# Mutating a nanobody against a HigB family toxin

The target is a type II toxin-antitoxin HigB family toxin from Pasteurellaceae: MIILGKNKLYAYVKKHPNAKSSIEDWIAIMETVQFKKPQDIKDCFRSVDFLAKNHCIFNISGNNHRLFVKVVYVAGNMIVRWIGTHSEYDKVDFNKLIDKGESNETIN

The starting binder is a 121-residue nanobody (VHH): EVQLVESGGGLVQAGGSLRLSCAASGRTSNILMIGWFRQAPGKERTFVARILWNAPYTYYADSVKGRFTISRDNAKNTVYLQMNSLKPEDTAIYYCAAQVGWNGGDEFDYWGQGTQVTVSS

Folding the sequences together gives this model.
């Protein structure tokens, strides 16, 4: 898969060094493996939440951080939409982010 | 259903080198990642290095970076840990482990029996 928006992940690691190891693993797995359908992600990732319009939430460093992405299976792209702590994740309405569509890349 | 067998442990003098092997058998097509861990007497088990099963990605603990090299031989289903410039603090039981599904961290599903490495001064 090709990862779009990797700059969000690197910026997050600067603020949260305890996420570095897990984020680097996630990047390496995503760049190595091709996912053609949601089941392919489920077979590779034990804890993943699937949302509408091919969005996923990954656990990072166990339950400490959450990574929200859009998957474009036909193009082989992973689009990083948002990353945050567990407490920040509890405050976000991801369905609203999905409804805002492709023009809104982050929650601030 | 993955079996792991470590070999290559032993006694070595400080500054010496040792190569550990981890032979995988069973459902090896399901392996995502192989890691090495170590446990000194009376201490918790700690991470050493990990490698993707089907790609050249490696990751090292800071304490071993530049001294240890993890590598893979796909034809033999075997992962190696080359340990150079060994120190007495590297003395431990070394475990090989396999991860078949990623869970956001260092959680590994299958473990070998361990091999003793002893570094004398």
């Amino acid at each position: 898969m090709i990862i779009l928006g990797k700059n969000k992940l690197y910026a997050y690691v600067k603020k949260h060094p305890n996420a570095k190891s897990s984020i680097e693993d996630w990047i390496a797995i995503m760049e190595t493996v091709q996912f053609k359908k949601p089941q392919d992600i489920k077979d590779c990732f034990r804890s993943v939440d699937f949302l509408a319009k091919n969005h996923c939430i990954f656990n990072i460093s166990g339950n400490n951080h959450r990574l929200f992405v859009k998957v474009v299976y036909v193009a082989g792209n992973m689009i990083v939409r948002w990353i945050g702590t567990h407490s920040e994740y509890d405050k976000v309405d991801f369905n609203k982010l999905i409804d805002k569509g492709e023009s809104n890349e982050t929650i601030n | 259903e993955v079996q792991l067998v470590e070999s290559g442990g032993g006694l070595v003098q400080a500054g010496g080198s040792l190569r550990l092997s981890c032979a995988a058998s069973g459902r090896t097509s399901n392996i995502l990642m192989i890691g090495w861990f170590r446990q000194a007497p009376g201490k918790e088990r700690t991470f050493v290095a990990r490698i993707l099963w089907n790609a050249p990605y490696t990751y090292y603990a800071d304490s071993v970076k530049g001294r240890f090299t993890i590598s893979r031989d796909n034809a033999k289903n075997t992962v190696y840990l080359q340990m150079n410039s060994l120190k007495p603090e590297d003395t431990a039981i070394y475990y090989c482990a396999a991860q078949v599904g990623w869970n956001g961290g260092d959680e590994f599903d299958y473990w070998g029996q361990g091999t003793q490495v002893t570094v004398s001064s």

Numbering is sequential along each chain, including the nanobody. Every structure and binding effect described here is predicted by computation, and none is measured.

The site combines a target helix, running from Ser21 to Thr32, with the stretch from Lys42 to Arg46 and a patch from Ile60 to Gly62. The binder's CDR2 lies along the helix, where its Arg50 forms a salt bridge with target Asp25. In CDR3, Trp102 sits among the target's Trp26, Ile29, Phe45 and Ile60, and Asp109 pairs with target Arg46.

Mutations are always in the binder. Each variant is made from, and compared with, the best design so far, called the baseline.

## N103L

N103L, in CDR3, is predicted to be tolerated, and the baseline stays. Asn103 rests against target Arg46 and hydrogen-bonds to target Ser47. Leucine keeps the first contact but has no polar side-chain group for the second, which suggests that this hydrogen bond is worth little.

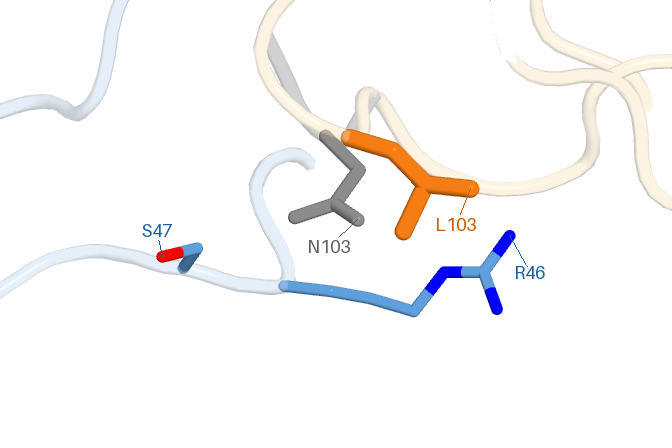
N103L beside target Arg46 and Ser47, with the old side chain gray, the new one orange and target residues blue, as in all the close-ups. The close-ups each come from a single predicted structure, whose polar contacts are dashed; the text follows the consensus of the predictions, so the two can differ.

## G101K

G101K, also in CDR3, ranks higher and becomes the baseline. Glycine offers only a backbone hydrogen bond to target Arg46. Lysine lies along the target from Asp43 to Arg46 and hydrogen-bonds to the backbone of target Lys42. Its long hydrocarbon stem probably helps by covering surface that glycine leaves bare.

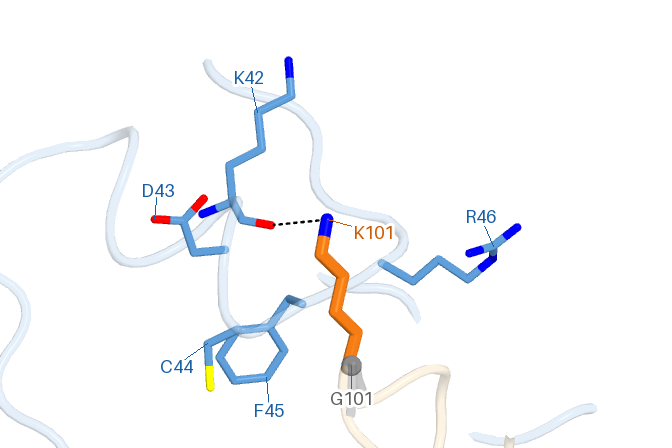
G101K with target residues Lys42 through Arg46.

## K101R, N103K and D106Y

Together, K101R, N103K and D106Y give a much poorer predicted binder, which is dropped. This CDR3 variant cannot be placed reliably on the target, so its contacts are unknown. Asp106 has no steady contact to lose. A lysine at 103 might repel target Arg46, but the mutations' effects cannot be separated.

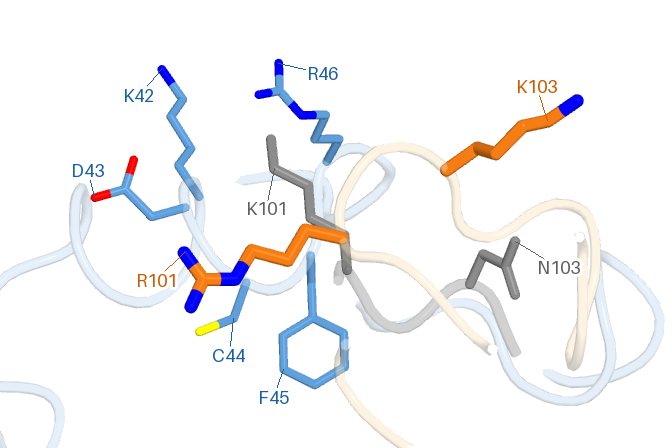
K101R and N103K with target residues Lys42 through Arg46.

## Y57A, Y59F and K101L

The combination of Y57A, Y59F and K101L ranks far lower, with no dependable binding geometry, and is set aside. In CDR2, alanine removes the tyrosine that hydrogen-bonds to target Asp25, and phenylalanine removes a hydroxyl near target Ser21 and Glu24. Leucine lacks the amine with which Lys101 can reach the target's backbone. Any of these could contribute.

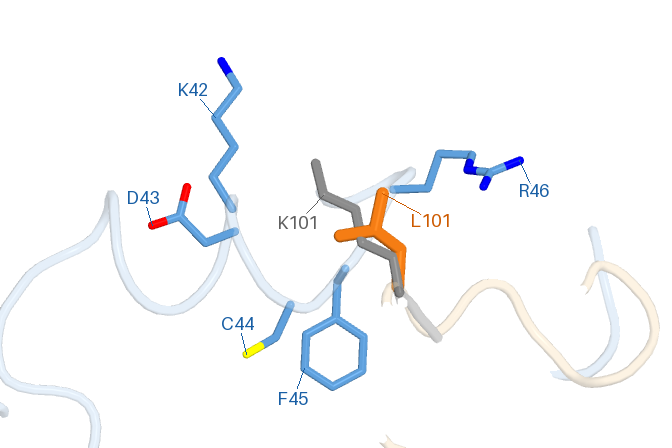
K101L with target residues Lys42 through Arg46.

## N103D

N103D ranks level with the baseline and is not kept. Aspartate preserves asparagine's contact with target Arg46 and adds a salt bridge, while the binder's Lys101 gains a backbone hydrogen bond to the same arginine. Surface charge pairs often yield little, because both partners must shed water, and that may apply here.

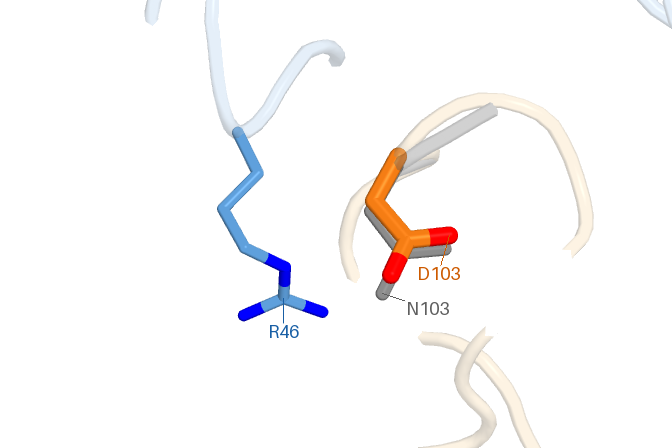
N103D beside target Arg46.

## L32I

L32I, in CDR1, is predicted to be damaging, so leucine stays. Both side chains touch target Ile29 and Cys44. The losses appear elsewhere: the binder's Tyr57 no longer touches target Glu24 or bonds to the backbone of target Asp25. Isoleucine branches closer to the backbone and may shift how the binder sits.

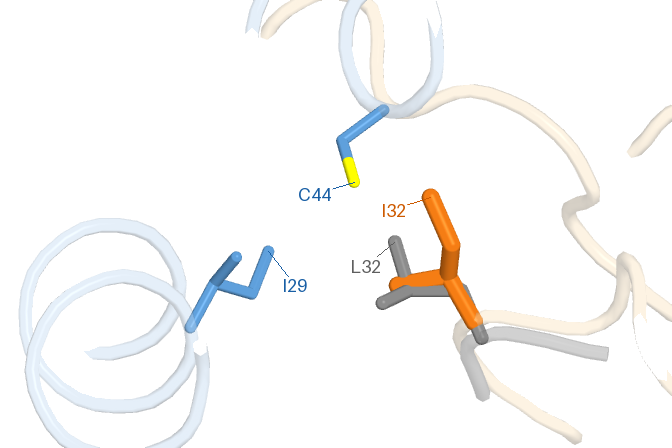
L32I with target Ile29 and Cys44.

## L52E, Y57F and V100A

With L52E, Y57F and V100A, the design is a far poorer predicted binder and is discarded. Its position on the target is uncertain. Glutamate replaces a hydrophobic contact with target Ala28 and brings negative charge near an already acidic helix. Phenylalanine cannot make the hydroxyl bond to target Asp25, while Val100 only grazes target Asp43. The CDR2 mutations are plausible causes, though neither is tested alone.

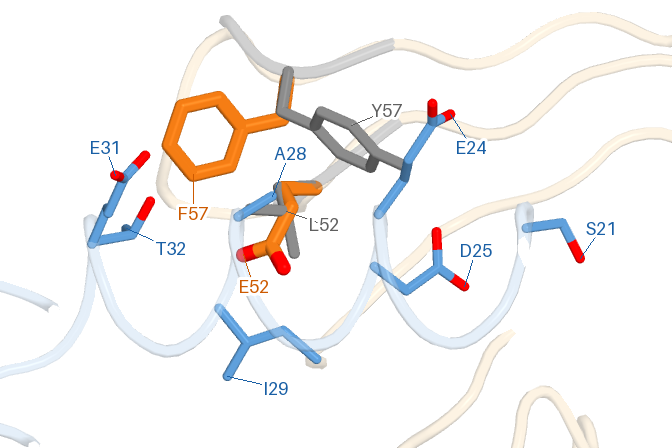
Y57F and L52E, with the variant laid onto the earlier design's pose, near target Glu24, Asp25, Ala28 and Ile29.

## Y57N, W102F and E107D

Y57N, W102F and E107D are jointly predicted to be advantageous, and all three enter the baseline. Asn57 gives up tyrosine's broad contact with the helix but still hydrogen-bonds to target Asp25. Phe102 loses tryptophan's reach to target Ser22 and Ile60, yet keeps Asp25, Trp26, Ile29 and Phe45, along with backbone hydrogen bonds to target Cys44 and Arg46.

Asp107 touches target Arg46 and makes a backbone hydrogen bond to it, whereas glutamate had no steady partner. The binder's Leu52 also shifts from target Ala28 to Asp25. Smaller side chains may let the surfaces fit better, but no single mutation can take the credit.

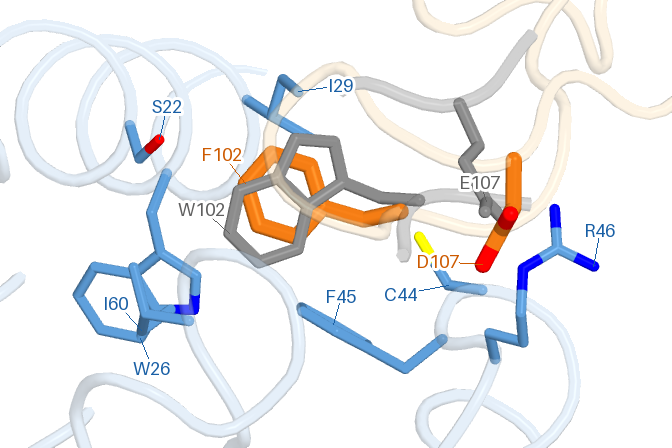
W102F and E107D with target residues including Trp26, Ile29, Phe45 and Arg46.

## N103D

On this baseline, N103D is again predicted to be tolerated and is not adopted. Aspartate adds a salt bridge to target Arg46 and a backbone hydrogen bond to target Ser61, and the binder's Asp107 also pairs with the arginine. With binder Asp109 already there, further negative charge may add little.

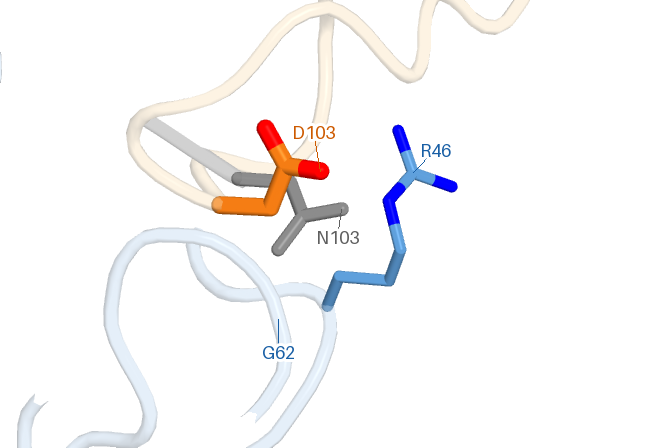
N103D with target Arg46 and Gly62.

## Y59P, D106Y and D109Y

Combining Y59P, D106Y and D109Y is predicted to be severely damaging, leaving the baseline unchanged. No trustworthy complex emerges. Proline removes the ring that meets target Ser21 and could distort the binder's strand. Tyr106 adds bulk where aspartate just brushes target Ser61 and Gly62, and Tyr109 cannot form the salt bridge to target Arg46.

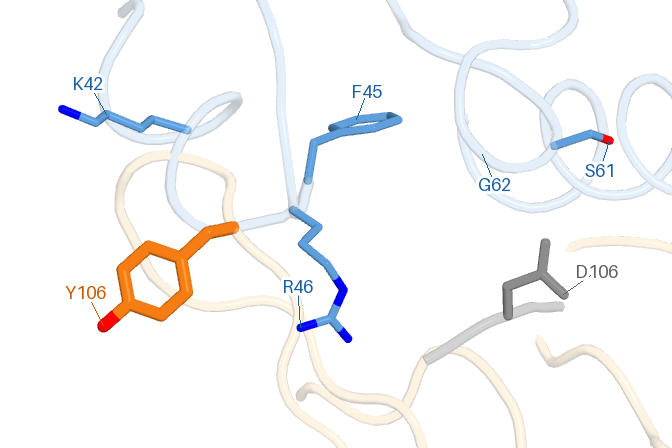
D106Y, with the variant laid onto the earlier design's pose, near target Arg46, Ser61 and Gly62.

## K101G

The reversion K101G ranks much lower, so lysine stays. Its contact with target Cys44, Phe45 and Arg46 shrinks to glycine's backbone hydrogen bond with the arginine. The binder's Asn57 also loses its bond to target Asp25, and binder Asp107 stops leaning on Arg46. Lysine may therefore steady the wider interface as well as cover surface.

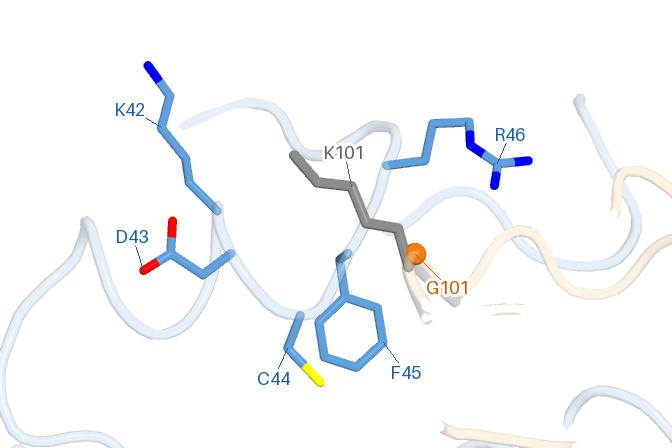
K101G with target residues Lys42 through Arg46.

## L32I, N103D and D107E

L32I, N103D and D107E together give a better predicted binder, which becomes the baseline. Ile32 keeps target Ile29 but loses Cys44. Asp103 adds its salt bridge to target Arg46 and its backbone bond to target Ser61. The restored Glu107 retains only the backbone hydrogen bond to Arg46, and the binder's Lys101 gains one.

Alone, L32I ranks lower on an earlier baseline and N103D makes no difference, so a mutation's effect may depend on its surroundings. The contacts do not settle where this gain comes from.

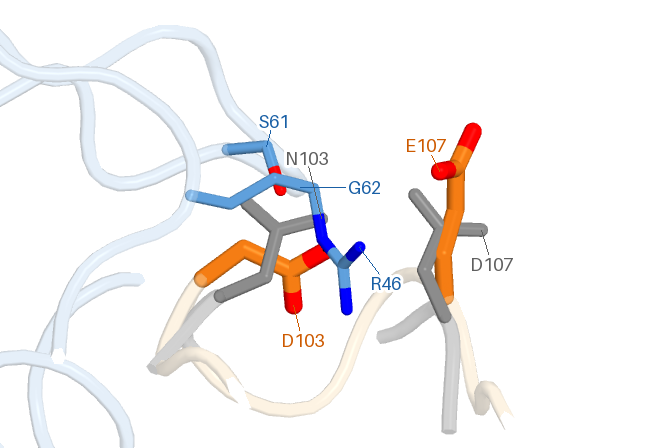
N103D and D107E with target Arg46, Ser61 and Gly62.

## F102I

F102I is predicted to be strongly damaging and is rejected. Isoleucine keeps target Ile29 and Phe45 and reaches Met30 and Cys44, but loses Asp25, Trp26 and the backbone bond to Arg46. The binder's Lys101, Asp103 and Glu107 lose backbone bonds too. A flat ring seems to seat CDR3 in a way that this branched side chain cannot.

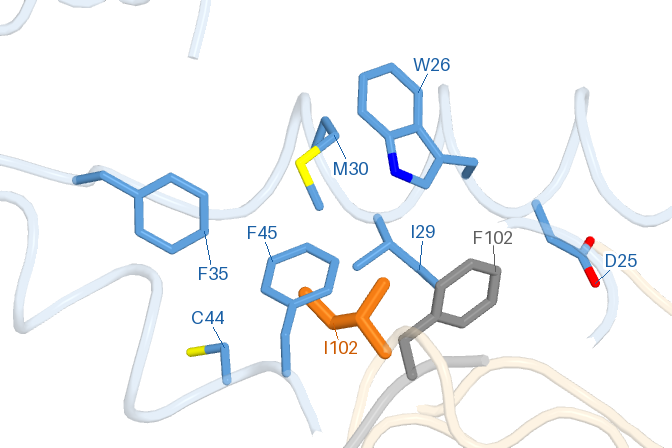
F102I with target residues including Trp26, Ile29, Met30 and Phe45.

## K101G

K101G once more yields a much poorer predicted binder, and lysine is retained. Glycine keeps the backbone bond to target Arg46 but loses the side-chain contact from target Asp43 to Arg46. The binder's Ile32 and Leu52 leave target Ile29, and its Arg50 releases target Ser21. New contacts with target Cys44 and Gly62 apparently do not compensate.

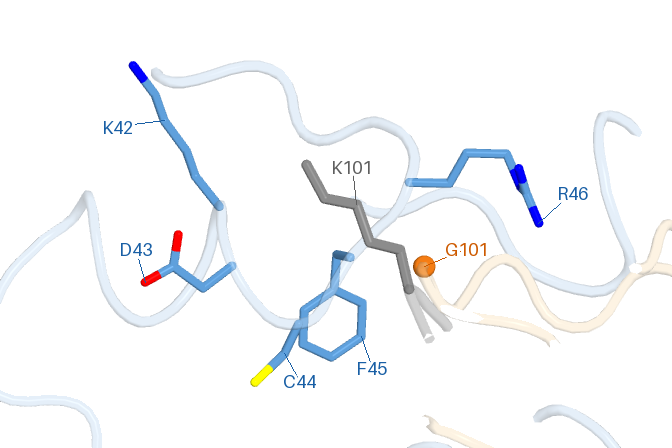
K101G with target Lys42, Asp43, Cys44, Phe45 and Arg46.

## D103G, D106Y and D109Y

The set D103G, D106Y and D109Y ranks far below the baseline and is dropped, with no convincing placement on the target. It removes the acids at 103 and 109 that pair with target Arg46, and puts a large ring near target Ser61 and Gly62. Lost charge pairing, crowding or a looser loop could each be responsible.

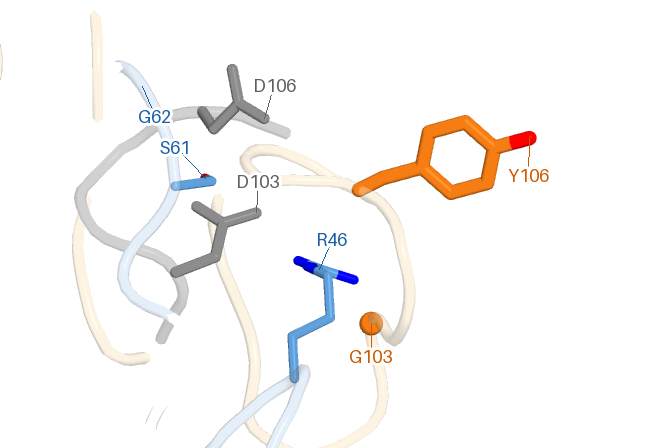
D106Y and D103G, with the variant laid onto the earlier design's pose, near target Arg46, Ser61 and Gly62.

## L52F, F102L and D103P

L52F, F102L and D103P are predicted to be highly damaging as a group and are not carried forward. The binding geometry is unresolved. Phe52 adds bulk against the target helix, Leu102 removes the ring beside target Trp26, and Pro103 gives up the salt bridge to target Arg46 while constraining the loop.

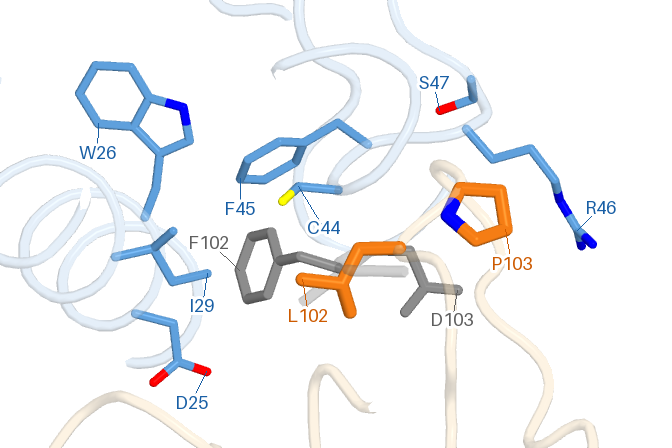
F102L and D103P with target residues including Trp26, Phe45 and Arg46.

## L52F

By itself, L52F ranks far lower, and leucine stays. Leu52 fits against target Asp25 and Ile29, whereas the phenylalanine variant finds no reliable position. The rigid ring may be too large for that space. This mutation could be enough to account for the preceding result, so that variant says little about Leu102 or Pro103.

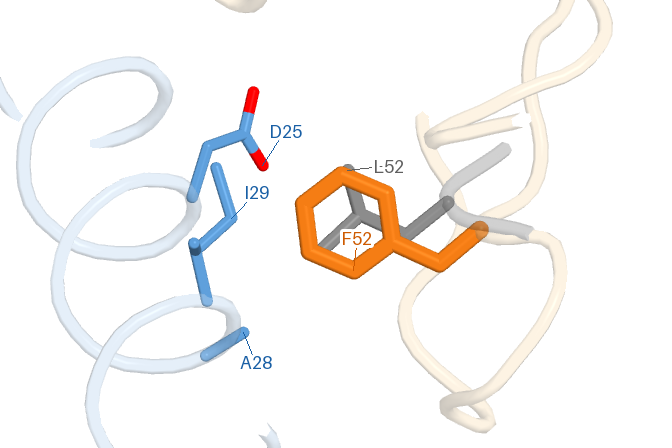
L52F with target Asp25, Ala28 and Ile29.

## F102Y

F102Y makes a poorer predicted binder and is not kept. Tyrosine retains target Ile29 and Phe45 and the backbone bonds to Cys44 and Arg46, but loses Asp25 and Trp26. The binder's bonds from Arg50 to target Ser21 and from Asp103 to target Ser61 also go. Since the larger tryptophan fits in earlier designs, the trouble probably lies in placing a hydroxyl in this largely hydrophobic pocket.

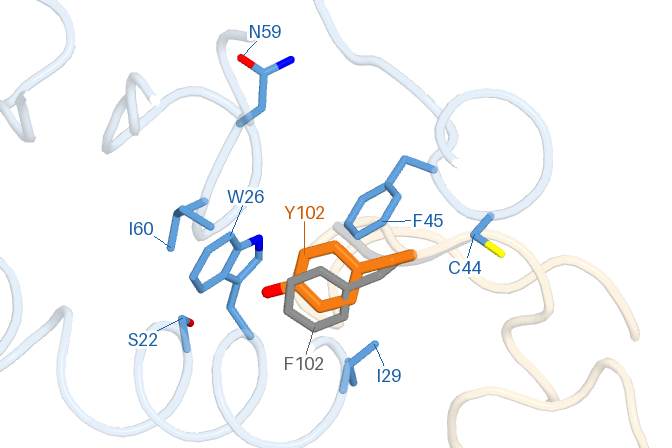
F102Y with target residues including Trp26, Ile29, Phe45 and Ile60.

## F102V

F102V ranks much lower, leaving phenylalanine in place. Valine keeps the backbone bonds and touches target Ile29 and Phe45, but does not reach Asp25 or Trp26. The binder's Arg50, Lys101 and Asp103 lose hydrogen bonds, although its Gly104 gains one to target Gly62. As with isoleucine, hydrophobicity without the ring's shape appears insufficient.

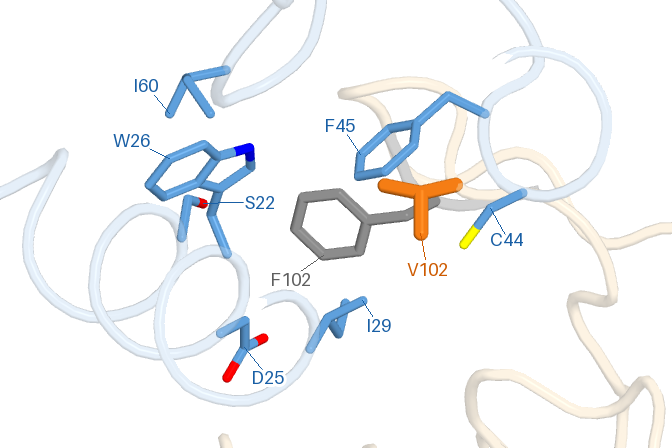
F102V with target residues including Asp25, Trp26, Ile29 and Phe45.

## The resulting design and what the target wants

The best design carries L32I, Y57N, G101K, W102F and N103D, with position 107 back at glutamate. It is a far better predicted binder than the start, and its interface is modelled with confidence.

Its sequence is: EVQLVESGGGLVQAGGSLRLSCAASGRTSNIIMIGWFRQAPGKERTFVARILWNAPNTYYADSVKGRFTISRDNAKNTVYLQMNSLKPEDTAIYYCAAQVKFDGGDEFDYWGQGTQVTVSS

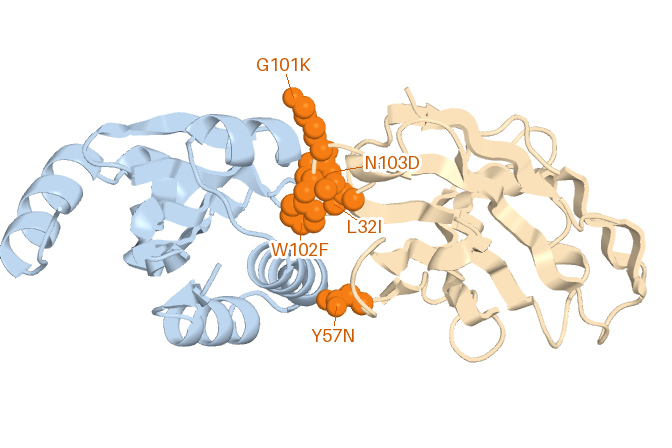
The whole final complex, with the target pale blue, the binder pale orange and the side chains that differ from the start as orange spheres.

The predictions favor a binder anchored through CDR3. Position 102 suits a hydrophobic aromatic ring among target Trp26, Ile29 and Phe45, with its backbone bonded to target Cys44 and Arg46. Phenylalanine is favored over tyrosine and strongly over isoleucine or valine. Position 101 suits lysine, stretched along target Asp43 to Arg46, and glycine there consistently ranks lower.

Along the target helix, the favored design keeps binder Arg50 paired with target Asp25, a modest hydrophobic leucine at 52, and a side chain at 57 that can hydrogen-bond to Asp25. Phenylalanine at 52 is one to avoid. Isoleucine at 32 is supported only in combination.

Target Arg46 is met by the binder's Asp103 and Asp109, although position 103 also tolerates asparagine and, in the starting design, leucine. Variants with tyrosine at 106 or 109 all rank far lower, but always carry other mutations, so that warning is less certain than those for positions 52, 101 and 102.